# Reshaping a minibinder against an endospore appendage protein

The target is the S-Ena type endospore appendage protein of Neobacillus niacini. The site is a patch of beta strands and neighbouring loops, where hydrophobic side chains lie among polar and charged ones.

Target sequence: MKVKKKKEKKKPSKTVVSSKICGNILLRDEVTIQEIWQNQISAKSIVDVSVFNSSRSLGEIFVIVNRKGKNPVSFTVPPGNTNSVSVDQVESITVNRMGEGIIEGRFCLDAHFVIFDRKDKK

Starting binder, 73 residues: HPSDAGLSPEEREINRRLRPLLREMRRQFGVLYARYRELRNDASATPEQIEAVTMQMVDVVLDYVEVARELPQ

Backbone model:
Amino acid sequence: MKVKKKKEKKKPSKTVVSSKICGNILLRDEVTIQEIWQNQISAKSIVDVSVFNSSRSLGEIFVIVNRKGKNPVSFTVPPGNTNSVSVDQVESITVNRMGEGIIEGRFCLDAHFVIFDRKDKK
Amino acid sequence: HPSDAGLSPEEREINRRLRPLLREMRRQFGVLYARYRELRNDASATPEQIEAVTMQMVDVVLDYVEVARELPQ
């Protein structure tokens, strides 16, 4: 009967764990690089990365999203702008000033982890 | 704030060894950034040239981060 197929609908079981982290960026004097996030969980991740560079900054922000087993994603953020990306397999995120000028900004990260339950497959 | 207290002799030696290396990496990044700016302002620069310098900049930053994680601070 057609109803018998419904038994198999429960196969994939997953949990999504999410966290939001926001902070300030201040790159001045000896500080030229700031690691704003490092993945401490071994689950696969997707991170929505948003970086704002203040209009008062004296240069661009160079953003590097390092990935596990994949090439890094990088982009720049000019003063007065916000750039955002969604990146998978994120291992770490760094911001770096692209010159000697003082950089002020903010970042917001939305990290999403997908955790699958074990399946009954052999 | 007089403060580099709290570091062991081993931690001070790590700082002494690694800080000059980190300083050199920052200098190397500055050289790459100068070339990046030149290419961005050059109408004849190819996307491949810009990408190659960008990849070198990424490599230097990632190496820097790996070394900086070894600092006791």

The binder's first helix reaches target Glu30, Thr32, Phe62, Met98 and Gly99, while its second lies across target Ile33, Glu35, Phe62 and Ile64. Every structure and outcome here is computed, and none has been confirmed by experiment. Each mutant is made from, and compared with, the best binder so far, the incumbent.

## Arg26 to Ala, Val65 to Met, Glu70 to Ala

What comes of removing two charges and lengthening a valine? The combination is predicted to be harmful. Alanine cannot keep binder Arg26's salt bridge to target Glu30, a possible cause, but the mutant has no reliable placement to inspect.

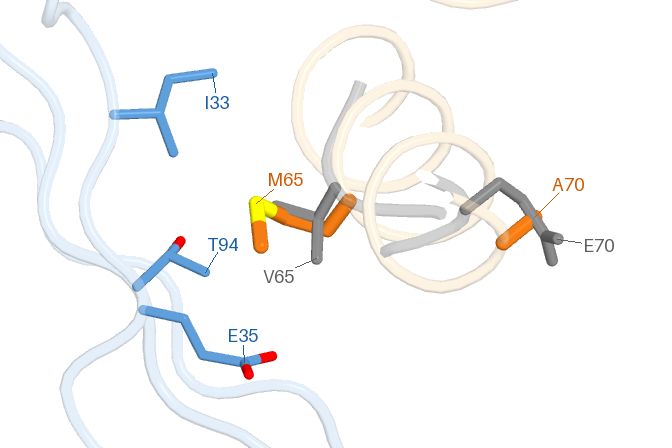
Val65 to Met and Glu70 to Ala with target Ile33, Glu35 and Thr94; old side chains are gray, new ones orange and target residues blue. Throughout, dashed lines are the polar contacts of just the one model drawn; the text goes by what most predictions agree on, which may be fewer bonds.

## Tyr33 to Met, Val65 to His

And if one helix loses a ring while the other gains one? This is predicted to be harmful. Binder Tyr33 hydrogen-bonds to the backbone of target Met98, which a methionine side chain cannot do as a donor. Where the mutant sits is uncertain.

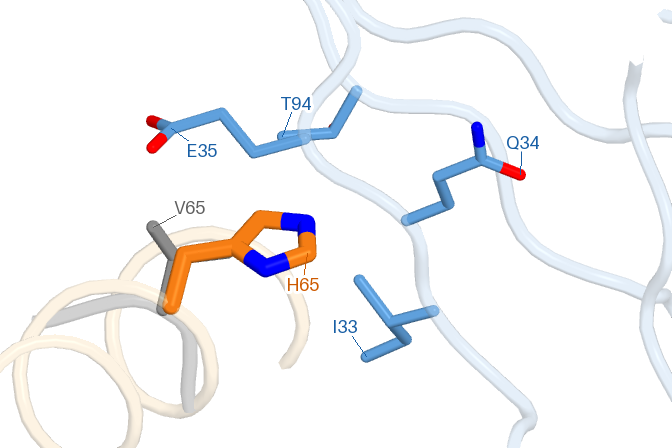
Val65 to His, overlaid on the incumbent's pose, with target Ile33, Glu35 and Thr94.

## Tyr33 to His, Val58 to Phe, Leu62 to Trp

How do three new rings fare? They are predicted to be very harmful, leaving no dependable pose. Binder Val58 already fits against target Phe62, Ile64 and Pro72, so added bulk there and at neighbouring Leu62 may crowd the interface.

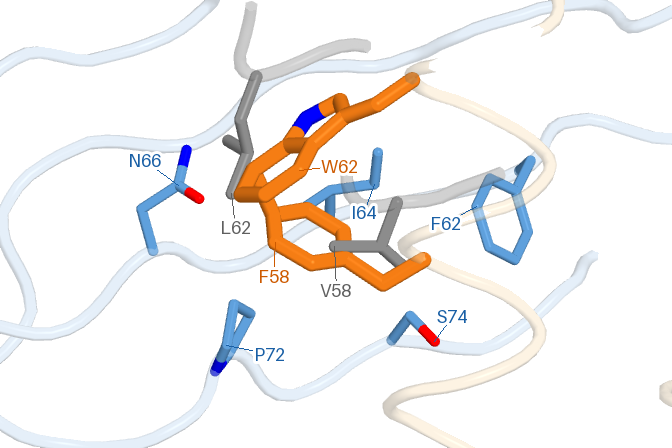
Val58 to Phe and Leu62 to Trp with target Phe62, Ile64, Asn66 and Pro72.

## Arg26 to Met, Val65 to Tyr, Arg69 to Phe

Can hydrophobic surface stand in for charge? The exchange is predicted to be strongly harmful. The binder gives up the arginines that pair with target Glu30 and Glu35, perhaps why it finds no convincing position.

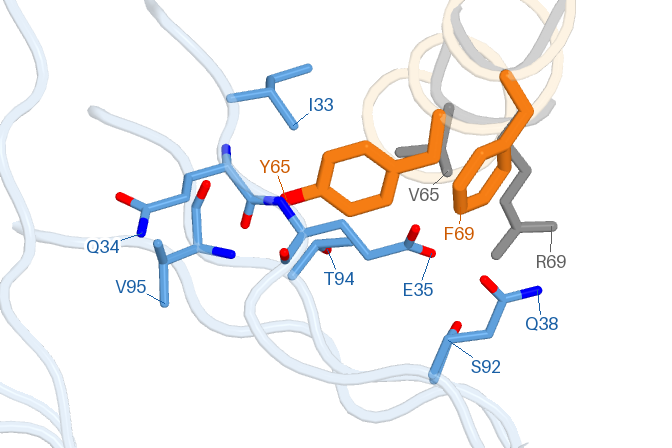
Val65 to Tyr and Arg69 to Phe, overlaid on the incumbent's pose, with target Glu35, Gln38 and Thr94.

## Val58 to Asn, Val61 to Glu, Arg69 to Ile

What if two valines turn polar and an arginine hydrophobic? A very harmful effect is predicted. Both binder valines touch target Ile64, and burying polar groups there would probably cost hydration, though the new arrangement is unresolved.

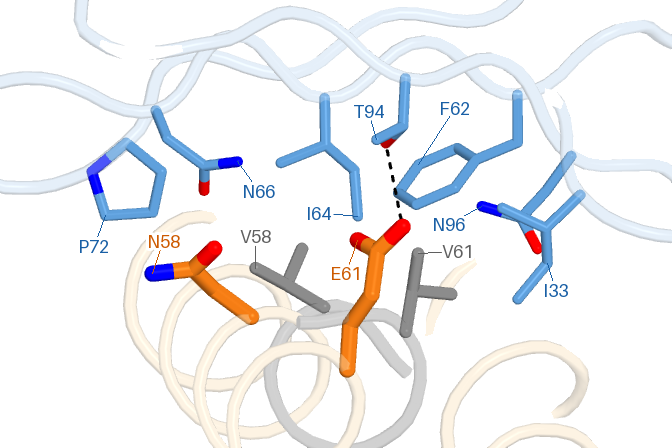
Val61 to Glu and Val58 to Asn with target Ile33, Phe62, Ile64 and Asn96.

## Val65 to Met, Val67 to Lys, Leu71 to Val

How does Met65 do in different company? This mutant is predicted to be very helpful and becomes the incumbent. Methionine keeps valine's contacts with target Glu35 and Thr94 and reaches target Ile33, which binder Val61 releases. Binder positions 67 and 71 make no lasting contact before or after.

Elsewhere, binder Phe29 gains packing against target Met98, and binder Tyr33 loses its hydrogen bond. Methionine's reach may matter, but it also appears in the unsuccessful first mutant, so the credit stays with the set.

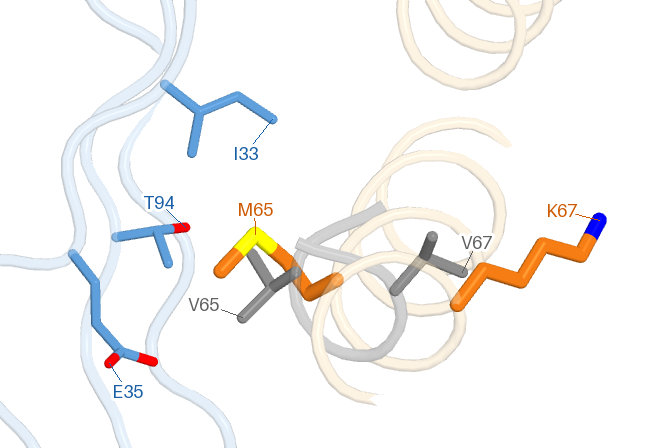
Val65 to Met and Val67 to Lys with target Ile33, Glu35 and Thr94.

## Ala5 to Glu, Arg26 to Gln, Asp59 to Asn

What follows from redistributing charge? The change is predicted to be helpful, and all three substitutions carry forward. Binder Arg26 by now pairs with target Glu100 but lies near the like charge of target Arg97. Glutamine instead hydrogen-bonds to target Thr32 and the Glu30 backbone, plausibly easing repulsion. The other two positions lack steady contacts, yet may contribute.

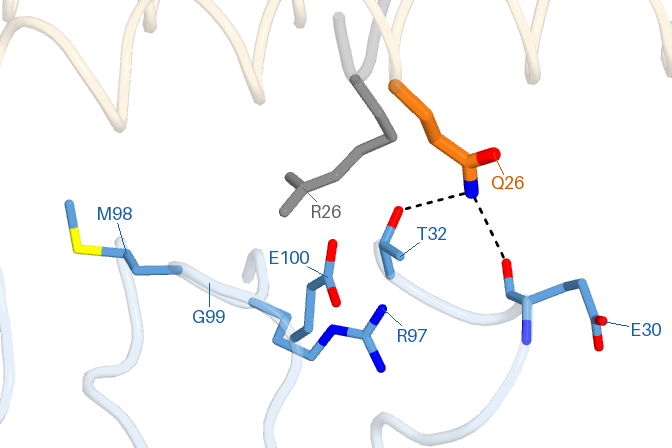
Arg26 to Gln with target Glu30, Thr32, Arg97 and Glu100.

## Leu22 to Ala, Met55 to Tyr, Tyr64 to Leu

Suppose two side chains shrink and one grows? That is predicted to be severely harmful, with no trustworthy pose. Binder Tyr64 rests on target Ile33 and binder Leu22 grazes it, so shrinking both may uncover it. Binder Met55 only brushes target Pro72.

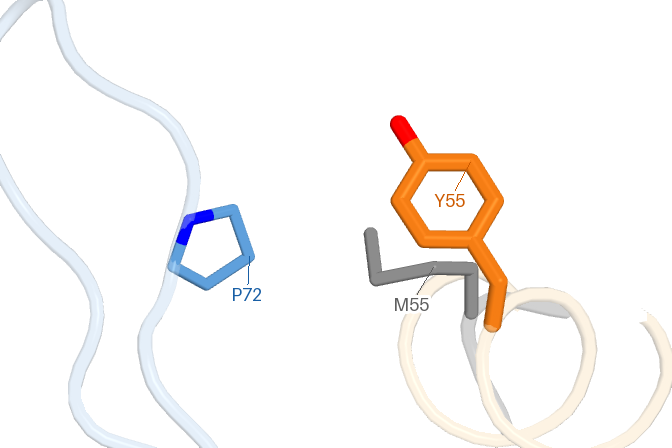
Met55 to Tyr with target Pro72.

## Gln26 to Arg, Tyr33 to Lys

Do two positive charges suit the first helix? They are predicted to be very harmful. Arginine trades glutamine's hydrogen bonds for a salt bridge to target Glu100, again beside target Arg97. Lysine hydrogen-bonds to the target Met98 backbone but loses target Gly99, and binder Tyr36 leaves Met98. Repulsion and lost packing may outweigh the gains.

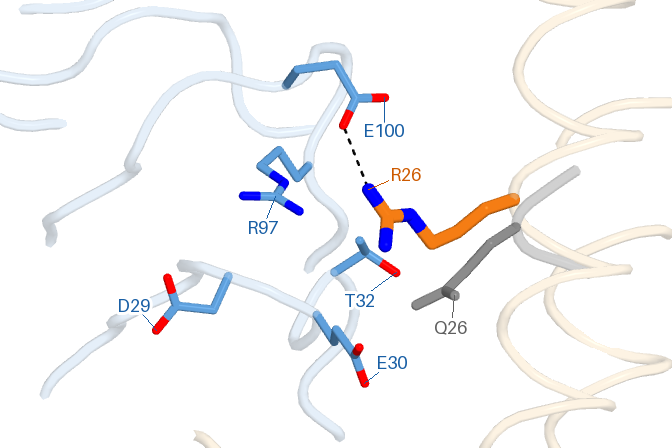
Gln26 to Arg with target Glu30, Thr32, Arg97 and Glu100.

## Gln26 to His, Val58 to Leu, Tyr64 to Ile

What about new shapes at three contact positions? The prediction is strongly harmful, and the placement unclear. Leucine may overfill the space by target Phe62 and Ile64, while isoleucine may cover target Ile33 less well than tyrosine.

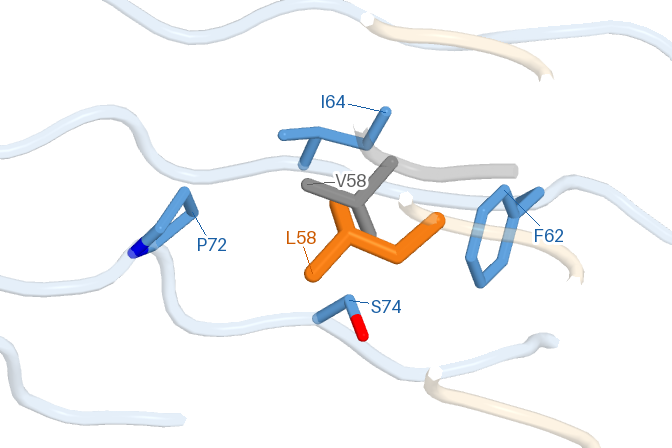
Val58 to Leu with target Phe62, Ile64 and Pro72.

## Tyr33 to Phe, Tyr64 to Gln, Met65 to Leu

Can these tyrosines and the methionine be exchanged? Doing so is predicted to be very harmful. Glutamine removes a ring from target Ile33, and branched leucine may fit target Glu35 and Thr94 poorly. Without a credible pose, these remain guesses.

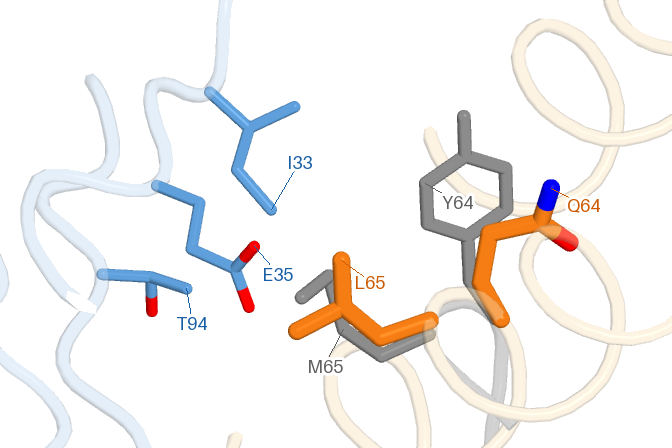
Met65 to Leu and Tyr64 to Gln with target Ile33, Glu35 and Thr94.

## Leu22 to Phe, Val61 to Leu, Arg69 to Glu

What do extra bulk and a reversed charge bring? Together they are predicted to be highly harmful, and no clear complex emerges. Glutamate may repel target Glu35, the arginine's partner, while leucine may crowd target Ile64 and Asn96.

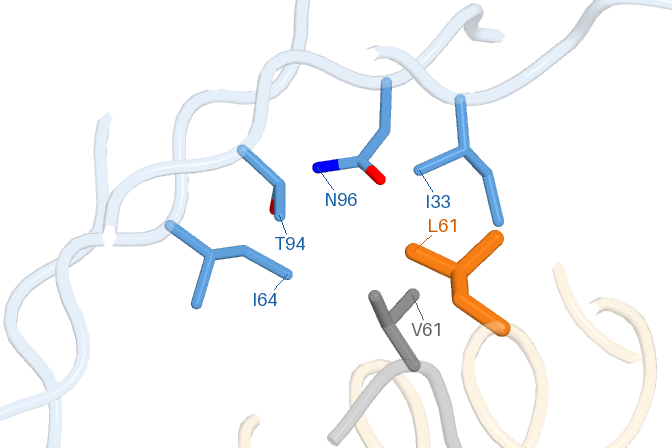
Val61 to Leu with target Ile64 and Asn96.

## Tyr36 to Trp, Met57 to Tyr, Arg69 to Asn

Is there room for larger aromatics, alongside a neutralized arginine? This mutant is predicted to be very harmful. Binder Tyr36 touches target Met98 and binder Met57 touches target Phe62. Bulkier replacements may disturb both contacts, but the mutant's geometry is uncertain.

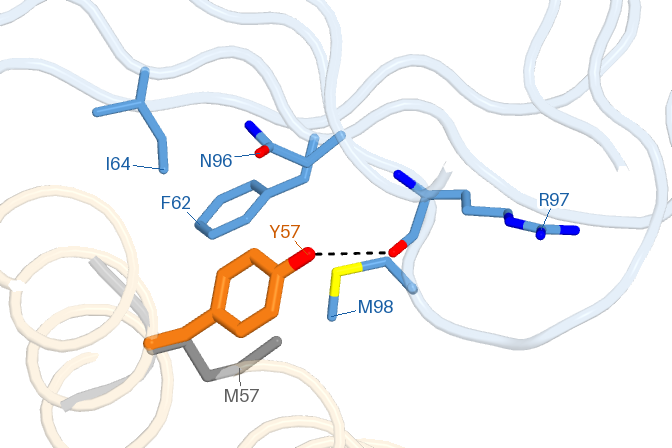
Met57 to Tyr with target Phe62, Asn96 and Met98.

## Met25 to Leu, Met57 to Ile

Does branching matter when both residues stay hydrophobic? The pair is predicted to be strongly harmful. Each keeps its partner, target Ile33 and Phe62 respectively. However, binder Phe29 moves off target Phe62 toward Asn96, Arg97 and Met98, and binder Leu62 loses target Ile64. The cost may therefore come through neighbours.

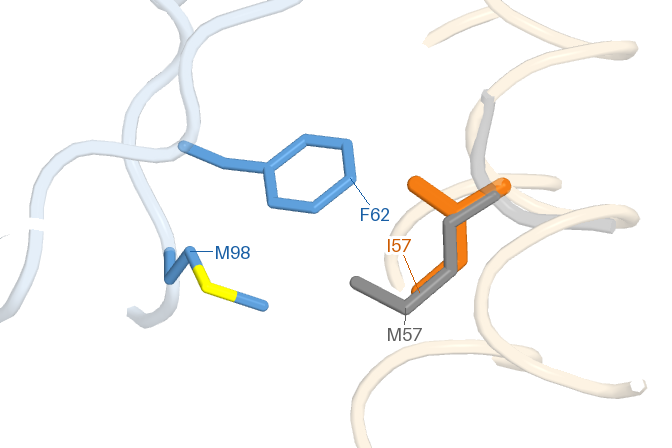
Met57 to Ile with target Phe62 and Met98.

## Pro20 to Ala, Pro72 to Arg

What happens when the binder loses two prolines? This is predicted to be helpful, giving a new incumbent. Neither position steadily touches the target before or after, so contacts do not explain it. Proline lacks the backbone hydrogen that helices use, and replacing it may steady them.

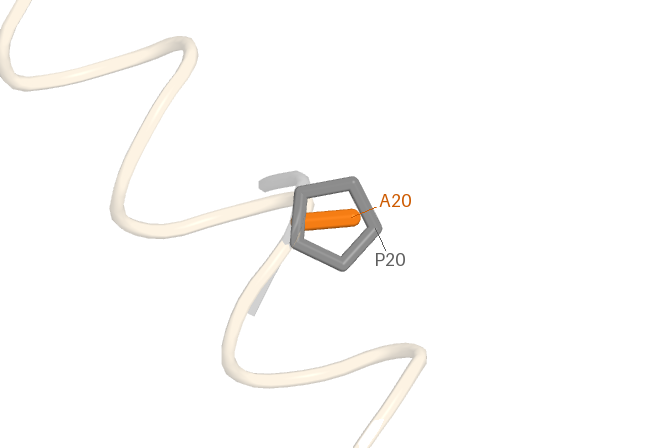
Pro20 to Ala, with no target residue near enough to draw.

## Phe29 to Trp, Met65 to His, Arg69 to Glu

How do a wider ring, a histidine and an acid combine? They are predicted to be very harmful. Tryptophan keeps target Phe62 and adds Asn96 and Met98, including a backbone hydrogen bond, but binder Met57 and Val61 lose target Phe62 and Asn96 respectively. Histidine exchanges target Glu35 for Ile33. Binder position 69 now has no steady contact with either charge. The new contacts may simply displace better ones.

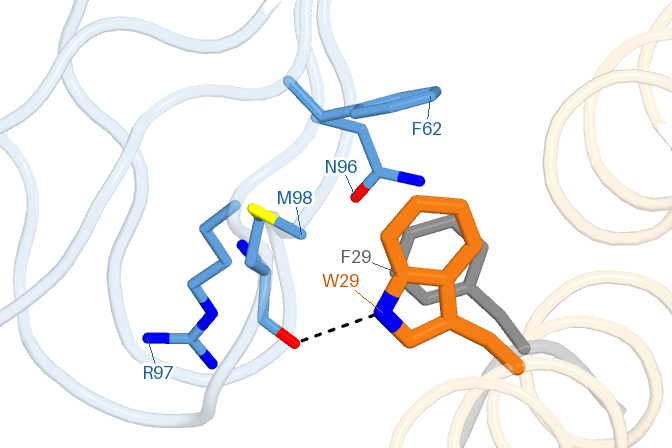
Phe29 to Trp with target Phe62, Asn96, Arg97 and Met98.

## What this target wants

The best design comes from the proline replacements and is predicted to be far better than the start. It carries Ala5 to Glu, Pro20 to Ala, Arg26 to Gln, Asp59 to Asn, Val65 to Met, Val67 to Lys, Leu71 to Val and Pro72 to Arg.

Final sequence: HPSDEGLSPEEREINRRLRALLREMQRQFGVLYARYRELRNDASATPEQIEAVTMQMVNVVLDYMEKAREVRQ

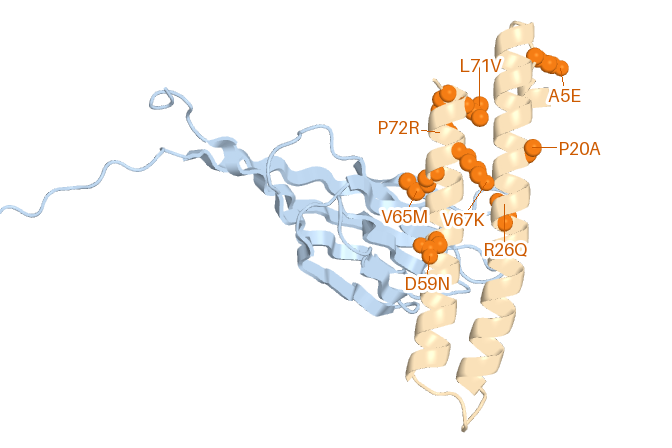
The final complex, target pale blue and binder pale orange, with side chains that differ from the start as orange spheres.

The predictions favor a closely fitted hydrophobic centre: binder Phe29, Thr54, Met57 and Val58 around target Phe62, with binder Val58, Val61 and Leu62 against target Ile64. Around it, they favor binder Met25 and Tyr64 on target Ile33, binder Tyr33 and Tyr36 on target Met98, and a flexible binder Met65 over target Glu35 and Thr94. Near target Thr32, they lean toward neutral, hydrogen-bonding glutamine at binder position 26, and away from the interface, toward replacing helical prolines.

They disfavor mutants that enlarge the central valines or make them polar, remove the ring at binder position 64, reshape binder Met57, or add positive charge near target Arg97. Because the substitutions all come in groups, each single-position preference remains an inference.